Researcher: The target is the autoproteolytic subunit of translesion error-prone DNA polymerase V from Chitinophaga, possibly just one domain of it.

Target sequence: MRIVARQDGLQFYAIEETENLPLPYISTPVKAGFPSPAQDFMEEDIDLVAFLGMNKPSVYVVRVDGNSMQDEHVPDNSYLVVDRSLKPQPHDIVVAVLNGEFTVKTLVKSTAGWMLYPANAMYNPIIIREGDDFQVWGVVAQVIIDRKEMRKRH

Starting minibinder, 68 residues: EDLDALIAEGERLLEAGDLRGFARVFFRFNDAYSDAKRRGDPRSPERLRLGRAMIALNKRYDQQVAAR

Folding the sequences together gives this model.
């Protein structure tokens, strides 16, 4: 991954065309109580790059700089897989541009138009008004959390 | 940076199929747009028109990316 921008407390990474990442994957249900023919397929691989959508040119990785983003739900040590080809739907987490500033919020539709809800319910929603320069830059498709780095911050 | 020039550069890059170059121009535009809004008239019709122009370019970018 290569960094392409740092703006508004976010780091944007472009994903270069890379090799596949086939990993062994167990497909047998955890609570299955009997042998399954799927055991012959347990040694098949999952391409993690394709599974996360990271092989698409429309996909970027976005990281929040530090813990200071008060209107973010995303843990500081997490990475957002953002897909610019997805059509935004209500309740998606989006990376949006509002009046020239990037933000990460939950997208909500109301009778008055689109609203941007902070992931932290303690903050007020942002109402998108007529005359605002608003666009959804991309939809958050995956959240990758580094549990070891989260633990170190405590 | 000059918002008109960034729009023209963005258009040229999309016509050439240079999607990575367009992404860099978009980030530069957004930064300059935010600065212009803070320093000038927050309701400037000229700036708002340029903002809408970049939104339209971004839609064209998304279409080209989805086609690949």
């Amino acid at each position: 991954m290569r960094i392409v921008a740092r703006q508004d407390g976010l780091q944007f990474y472009a994903i270069e065309e890379t090799e596949n990442l086939p990993l062994p994957y167990i497909s047998t249900p955890v609570k299955a109580g009997f042998p399954s023919p799927a055991q012959d397929f347990m040694e098949e691989d999952i391409d993690l790059v394709a599974f996360l959508g990271m092989n698409k040119p429309s996909v970027y990785v976005v990281r929040v700089d530090g813990n200071s983003m008060q209107d973010e739900h995303v843990p500081d040590n997490s990475y957002l897989v953002v897909d610019r080809s997805l059509k935004p739907q209500p309740h998606d987490i989006v990376v949006a541009v509002l009046n020239g500033e990037f933000t990460v919020k939950t997208l909500v539709k109301s009778t008055a138009g689109w609203m941007l809800y902070p992931a932290n319910a303690m903050y007020n929603p942002i109402i998108i008004r007529e005359g605002d320069d608003f666009q959804v830059w991309g939809v958050v498709a995956q959240v990758i959390i580094d549990r070891k780095e989260m633990r170190k911050r405590h | 940076e000059d918002l008109d020039a960034l729009i023209a550069e963005g258009e040229r890059l999309l016509e050439a199929g240079d999607l990575r170059g367009f992404a860099r121009v978009f980030f530069r535009f957004n930064d300059a747009y935010s600065d212009a809004k803070r320093r000038g008239d927050p309701r400037s019709p000229e700036r708002l028109r340029l903002g809408r122009a970049m939104i339209a370019l971004n839609k064209r970018y998304d279409q080209q990316v989805a086609a690949r």

How does the design sit?

Modeller: All structures here are computed rather than measured, so every effect on binding is a prediction. The binder docks through its second and third helices. On helix 2, F26 and F27 rest on a largely hydrophobic strand surface that includes the target's F102 and W137. Further along, N30 and Y33 meet the target's loop at N99 and G100, and R38 pairs with its E101. On helix 3, N58, Y61 and D62 gather around the target's R84. This design is our first reference.

Researcher: What does N58D do?

Modeller: Predicted binding is stronger. On helix 3, the asparagine hydrogen-bonds to the target's R84 and Q135. Aspartate keeps the bond to Q135 and forms a salt bridge with R84, although the binder's F26 loses contact with the target's V97. A negative charge of nearly the same shape probably suits the arginine better. This mutant becomes the reference.

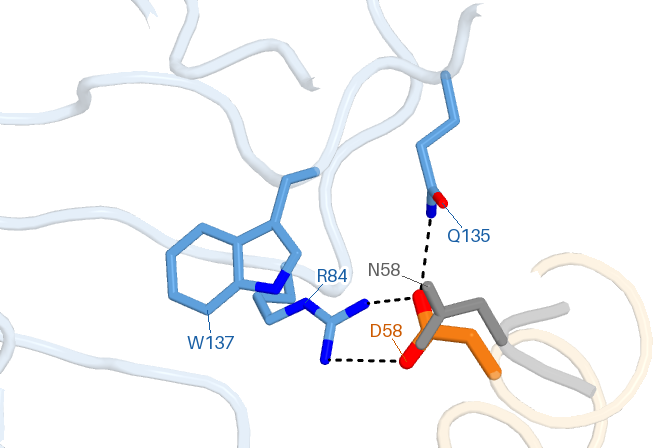
N58D beside the target's R84, Q135 and W137, with the old side chain gray, the new one orange and target residues blue. Only one of the repeated predictions is pictured each time, with dashes for its possible hydrogen bonds; a bond that most other predictions lack is treated as absent in the text.

Researcher: And A23N, on helix 2?

Modeller: It underperforms in silico by a wide margin. Alanine only grazes the target's Y60, whereas asparagine packs against and hydrogen-bonds to both Y60 and R84. Other contacts appear too, but the binder's N30 and Y33 lose their packing on the target's G100 and N99. The larger residue may shift the helix away from that loop, so added hydrogen bonds need not mean a better fit.

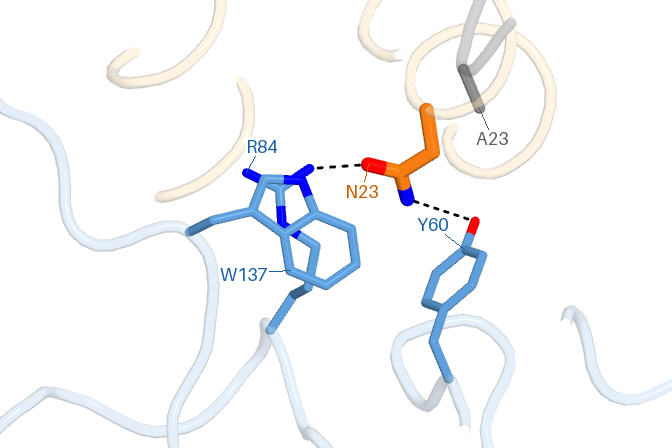
A23N with the target's Y60, R84 and W137.

Researcher: How does Y61F compare with the reference?

Modeller: The change is expected to reduce affinity. This helix 3 tyrosine lies against the target's R84 and hydrogen-bonds to its Y60. Phenylalanine preserves the packing but has no hydroxyl to make the bond, which probably accounts for the loss. Y61 stays.

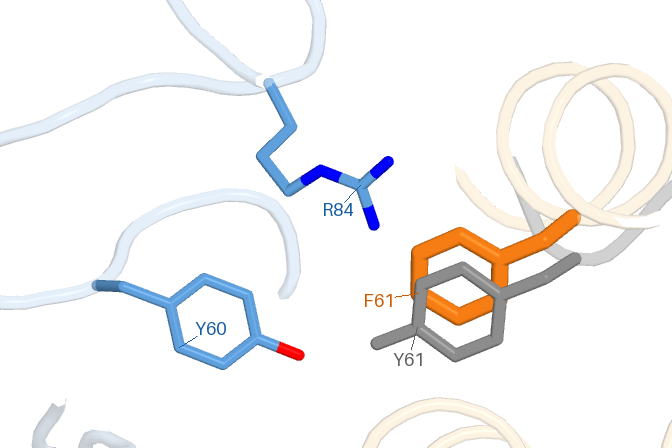
Y61F next to the target's Y60 and R84.

Researcher: What about D31Q together with Y61K?

Modeller: Predicted binding is much weaker, and the mutant has no reliable docked position. In the reference, D31 on helix 2 just brushes the target's Q7 and G100. Lysine at 61 removes the ring that lies on the target's R84 and could bring a positive charge near it. That is a plausible cause, but the two changes can't be separated here.

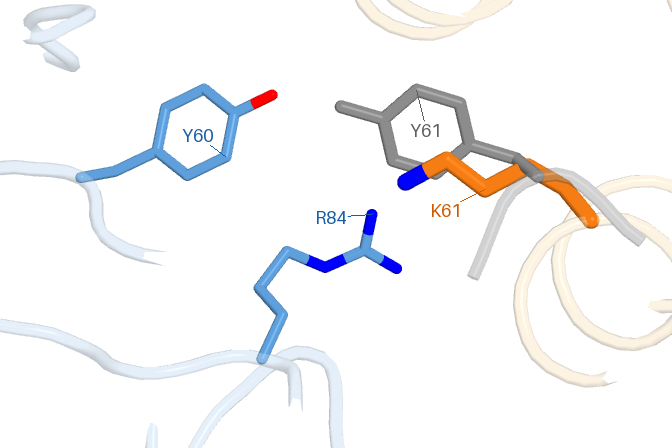
Y61K, one change of the pair, with the target's Y60 and R84.

Researcher: Back at position 58, what happens with D58S?

Modeller: It is expected to reduce affinity sharply. Aspartate links the target's R84 and Q135, while with serine the binder can't be placed with confidence. Serine is uncharged and shorter than either aspartate or the original asparagine, so both reach and charge seem to matter.

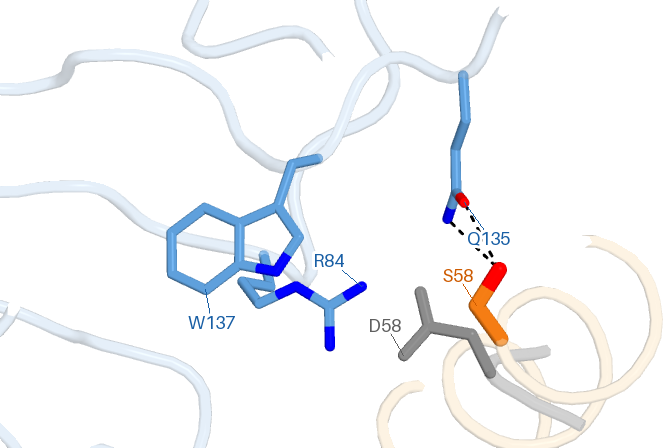
D58S near the target's R84, Q135 and W137.

Researcher: Next is A23F combined with N30S.

Modeller: That pair underperforms badly in silico. Both positions are on helix 2, where A23 lightly touches the target's Y60 and N30 packs against its G100 and F102. The mutant's placement is uncertain. Phenylalanine might crowd the first site and serine might underfill the second, but neither can be singled out.

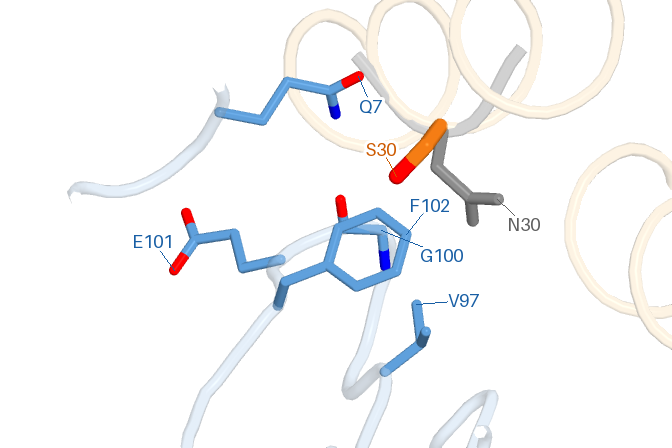
N30S, laid onto the earlier design's pose, with the target's Q7, V97, G100, E101 and F102.

Researcher: What does N30V do by itself?

Modeller: Predicted binding is far weaker, with no trustworthy arrangement of the complex. Asparagine fits against the target's G100 and F102, where the glycine leaves backbone accessible to a polar group. Valine has no polar group, and its branching close to the backbone is less favorable in a helix. The site may need asparagine's particular shape and neutral amide.

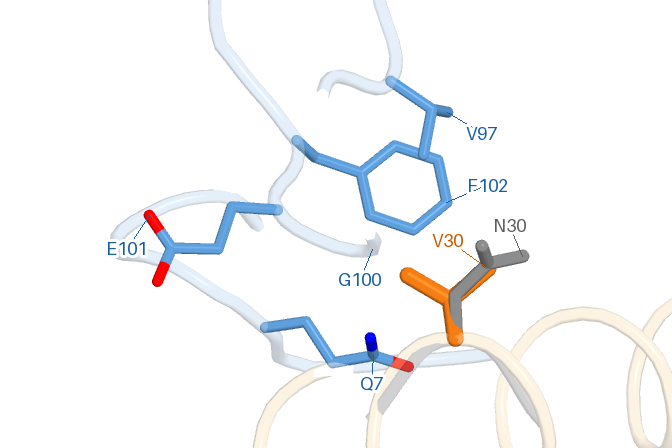
N30V, laid onto the earlier design's pose, among the target's Q7, V97, G100, E101 and F102.

Researcher: And N30D with D62N?

Modeller: A large reduction in affinity is expected. Aspartate at 30 still packs on the target's G100 and F102, but it sits near the like charge of the target's D8. On helix 3, asparagine at 62 gives up the salt bridge to the target's R84 and hardly contacts it. The binder's R38 also loses its pairing with E101, and its F26 comes off F102. Both changes look electrostatically unfavorable, though their shares are unknown.

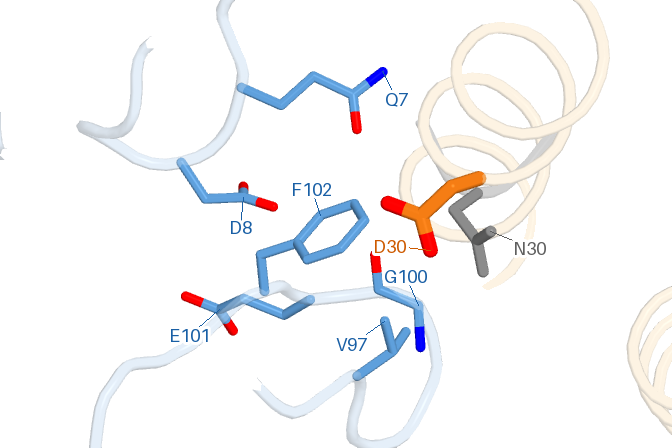
N30D, one change of the pair, with the target's Q7, D8, V97, G100, E101 and F102.

Researcher: How does F26Y plus F27L fare?

Modeller: It greatly underperforms the reference in silico. On helix 2, F26 rests on the target's F102 and W137. F27 shares those partners, reaches V4, A5, Q7 and F12, and has a backbone-mediated hydrogen bond with Q7. The mutant finds no dependable pose. One change adds a hydroxyl to a greasy patch and the other removes a flat ring, and either could spoil the fit.

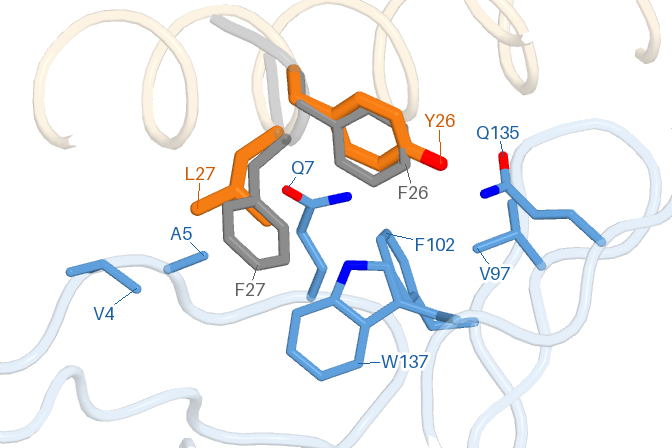
F26Y and F27L, laid onto the earlier design's pose, with the target's V4, A5, Q7, V97, F102, Q135 and W137.

Researcher: What about F26T alone?

Modeller: Predicted binding is much weaker, and the docking is uncertain. Threonine is small and partly polar, so it probably can't cover the target's F102 and W137 as phenylalanine does. This single change suggests that the ring at 26 matters in its own right.

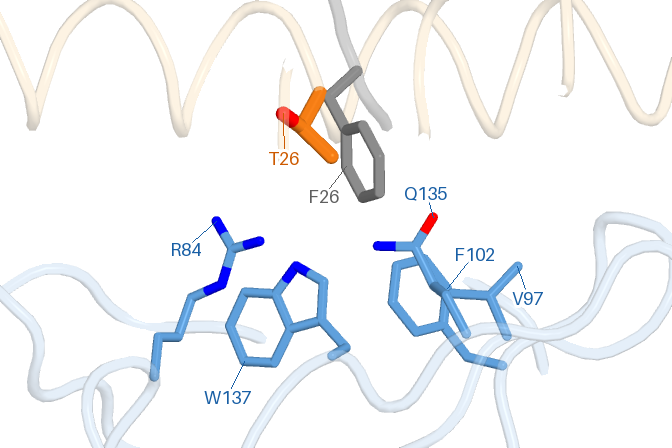
F26T with the target's R84, V97, F102, Q135 and W137.

Researcher: Further along helix 2, what does Y33V do?

Modeller: It is expected to reduce affinity substantially. Tyrosine packs on the target's N99 and D133 and hydrogen-bonds to D133, while valine packs only on G100. The binder's S34 and K37 lose their packing on that loop, and its R38 loses the salt bridge to E101. A new bridge from the binder's R43 to the target's D132 doesn't compensate. Tyrosine's length and hydroxyl appear to hold this end in place.

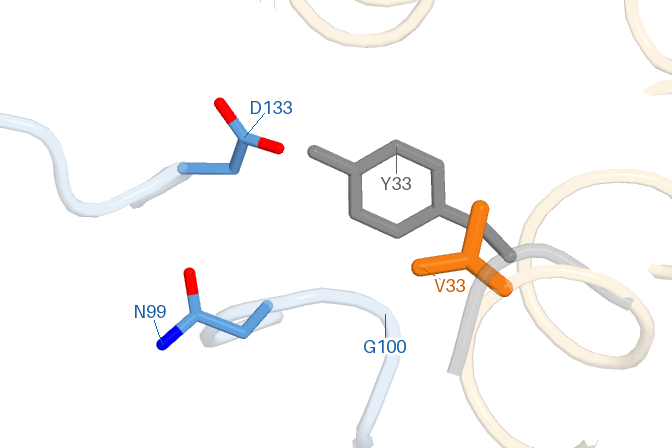
Y33V beside the target's N99, G100 and D133.

Researcher: And F27Y?

Modeller: The mutant falls far behind the reference in silico, and no pose is convincing. Phenylalanine sits among the target's V4, A5, F12, F102 and W137. Tyrosine keeps the ring, but its hydroxyl needs extra room and a hydrogen-bond partner. I infer that the site fits a plain phenyl ring closely.

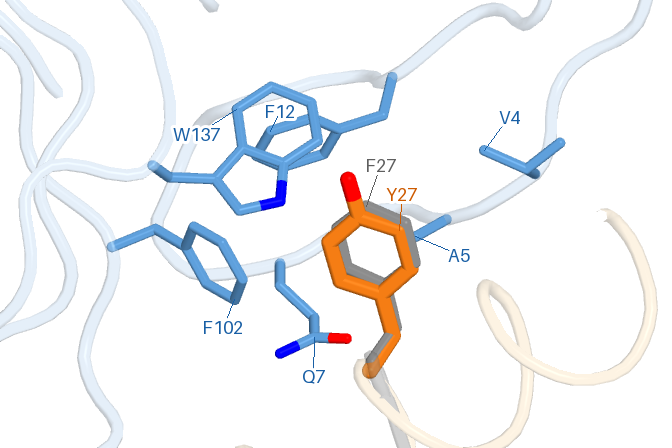
F27Y, laid onto the earlier design's pose, with the target's V4, A5, Q7, F12, F102 and W137.

Researcher: What happens when F27I is paired with I55S?

Modeller: Predicted binding is again far weaker, without a reliable placement. Isoleucine at 27 is hydrophobic but lacks the broad, flat face of phenylalanine. On helix 3, I55 packs against the target's Q135, and serine offers much less surface for that. Either loss could be responsible.

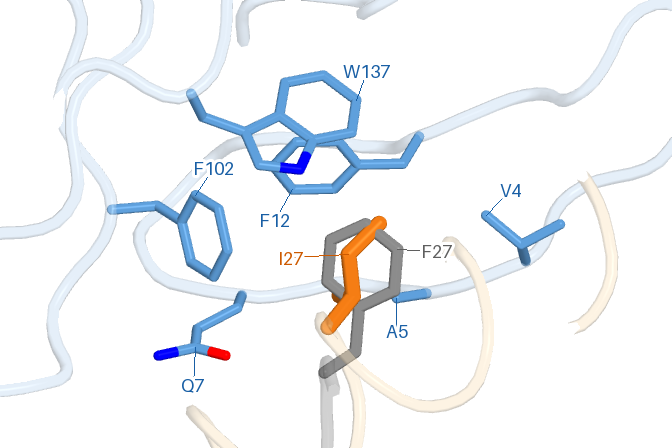
F27I, one change of the pair, among the target's V4, A5, Q7, F12, F102 and W137.

Researcher: What does N30D do with D62 left in place?

Modeller: It is expected to reduce affinity greatly, and the binder's position becomes uncertain. Aspartate resembles the asparagine that packs on the target's G100 and F102, but it is charged and has no side-chain hydrogen-bond donor. Repulsion from the target's D8, seen nearby in the earlier double mutant, may contribute. So N30D is enough for a large loss, and the cost of D62N remains unknown.

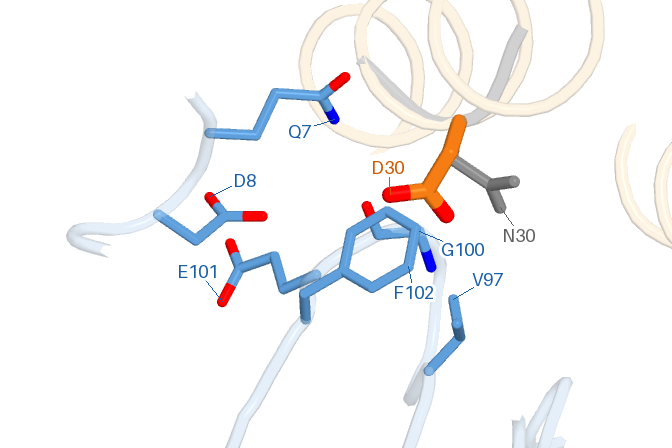
N30D, laid onto the earlier design's pose, with the target's Q7, D8, V97, G100, E101 and F102.

Researcher: And R28N alongside N30D?

Modeller: This mutant also underperforms heavily in silico, with no credible docked arrangement. In the reference, R28 on helix 2 makes only glancing contact with the target's Q7. Since N30D does comparable harm alone, we learn only that R28N doesn't rescue it.

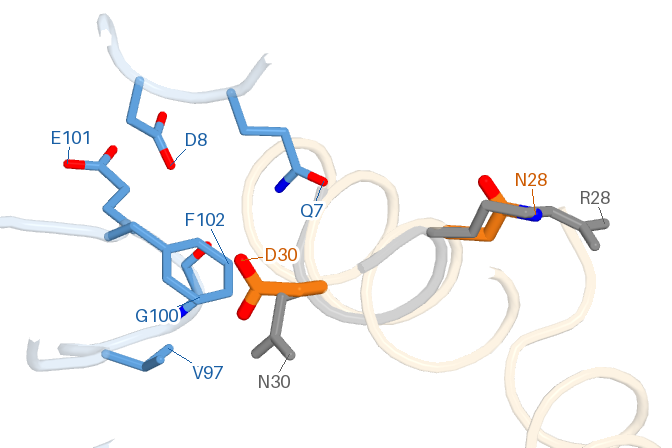
R28N and N30D, laid onto the earlier design's pose, with the target's Q7, D8, V97, G100, E101 and F102.

Researcher: How about D31A?

Modeller: Predicted binding is stronger. Alanine, like the aspartate before it, only skims the target's Q7 and G100, so its own contacts don't explain the gain. Nearby, the binder's S34 gains a hydrogen bond to the target's E101. Alanine favors helices, and removing a negative charge may also help near the acidic E101. This mutant, carrying N58D and D31A, becomes the reference.

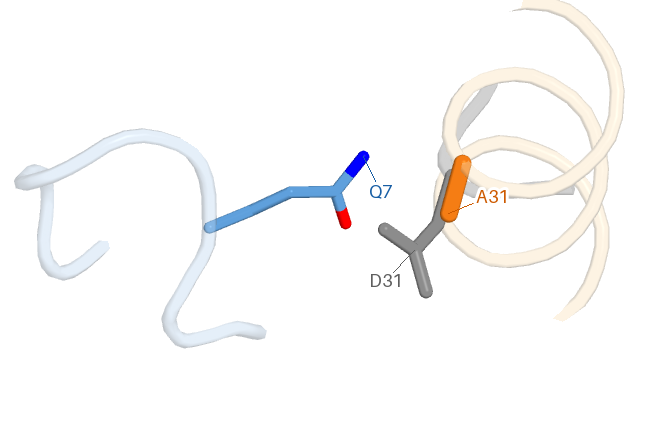
D31A next to the target's Q7.

Researcher: What do S34A and K37R do together?

Modeller: They outperform the reference in silico. On helix 2, alanine at 34 keeps serine's packing on the target's G100 but gives up the hydrogen bond to E101. Arginine at 37 packs on the target's N99, as lysine does. The contacts offer no clear reason for the gain. A steadier helix or arginine's broader tip might help, but neither change can take the credit alone. Both are kept.

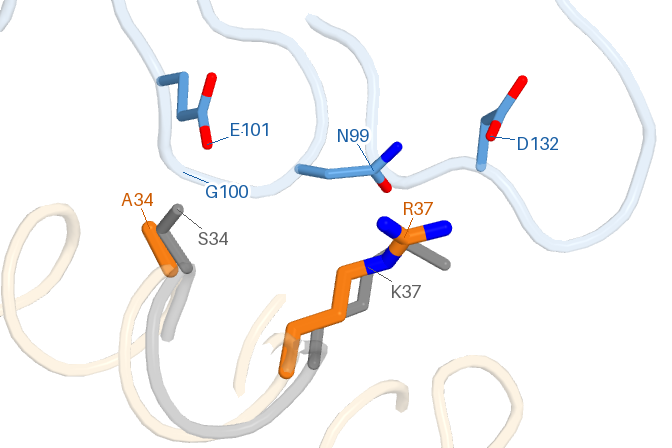
S34A and K37R with the target's N99, G100, E101 and D132.

Researcher: Which design is best overall?

Modeller: That last mutant, which carries D31A, S34A, K37R and N58D. Its predicted binding is far stronger than the starting design's, and its interface is modelled with confidence.

Final sequence: EDLDALIAEGERLLEAGDLRGFARVFFRFNAAYADARRRGDPRSPERLRLGRAMIALDKRYDQQVAAR

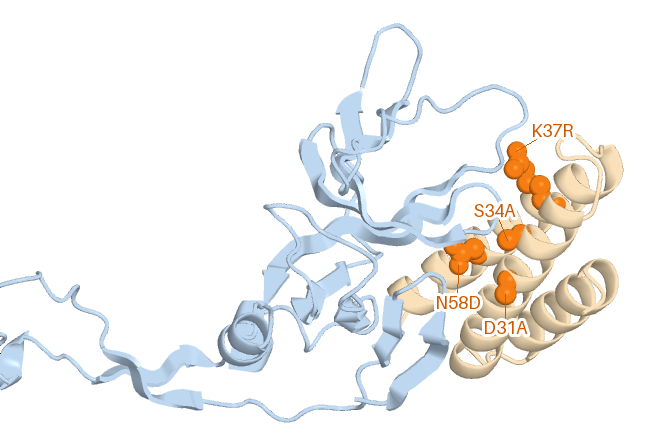
The final complex, with the target pale blue, the binder pale orange and side chains that differ from the start as orange spheres.

Researcher: So what does this target want from a binder?

Modeller: The predictions favor phenylalanines at binder positions 26 and 27, covering the hydrophobic surface around the target's F102 and W137. Along the target's N99 and G100 loop, they favor a neutral asparagine at 30 and a tyrosine at 33 that reaches D133. Alanine suits 31, and alanine at 34 with arginine at 37 does well as a pair. The binder's R38 supplies a partner for the target's E101.

Around the target's R84, they favor aspartate at binder position 58 and a tyrosine at 61 whose hydroxyl can bond to the target's Y60. The best design also retains D62 against R84 and I55 against Q135, though neither is changed in isolation.

They argue against enlarging the binder's A23, shrinking its F26, Y33 or D58, adding a hydroxyl to F27, and putting valine or a negative charge at 30. The same asparagine-to-aspartate change is predicted to help beside the target's R84 and to hurt near its D8, so charge should be chosen to match the local surface.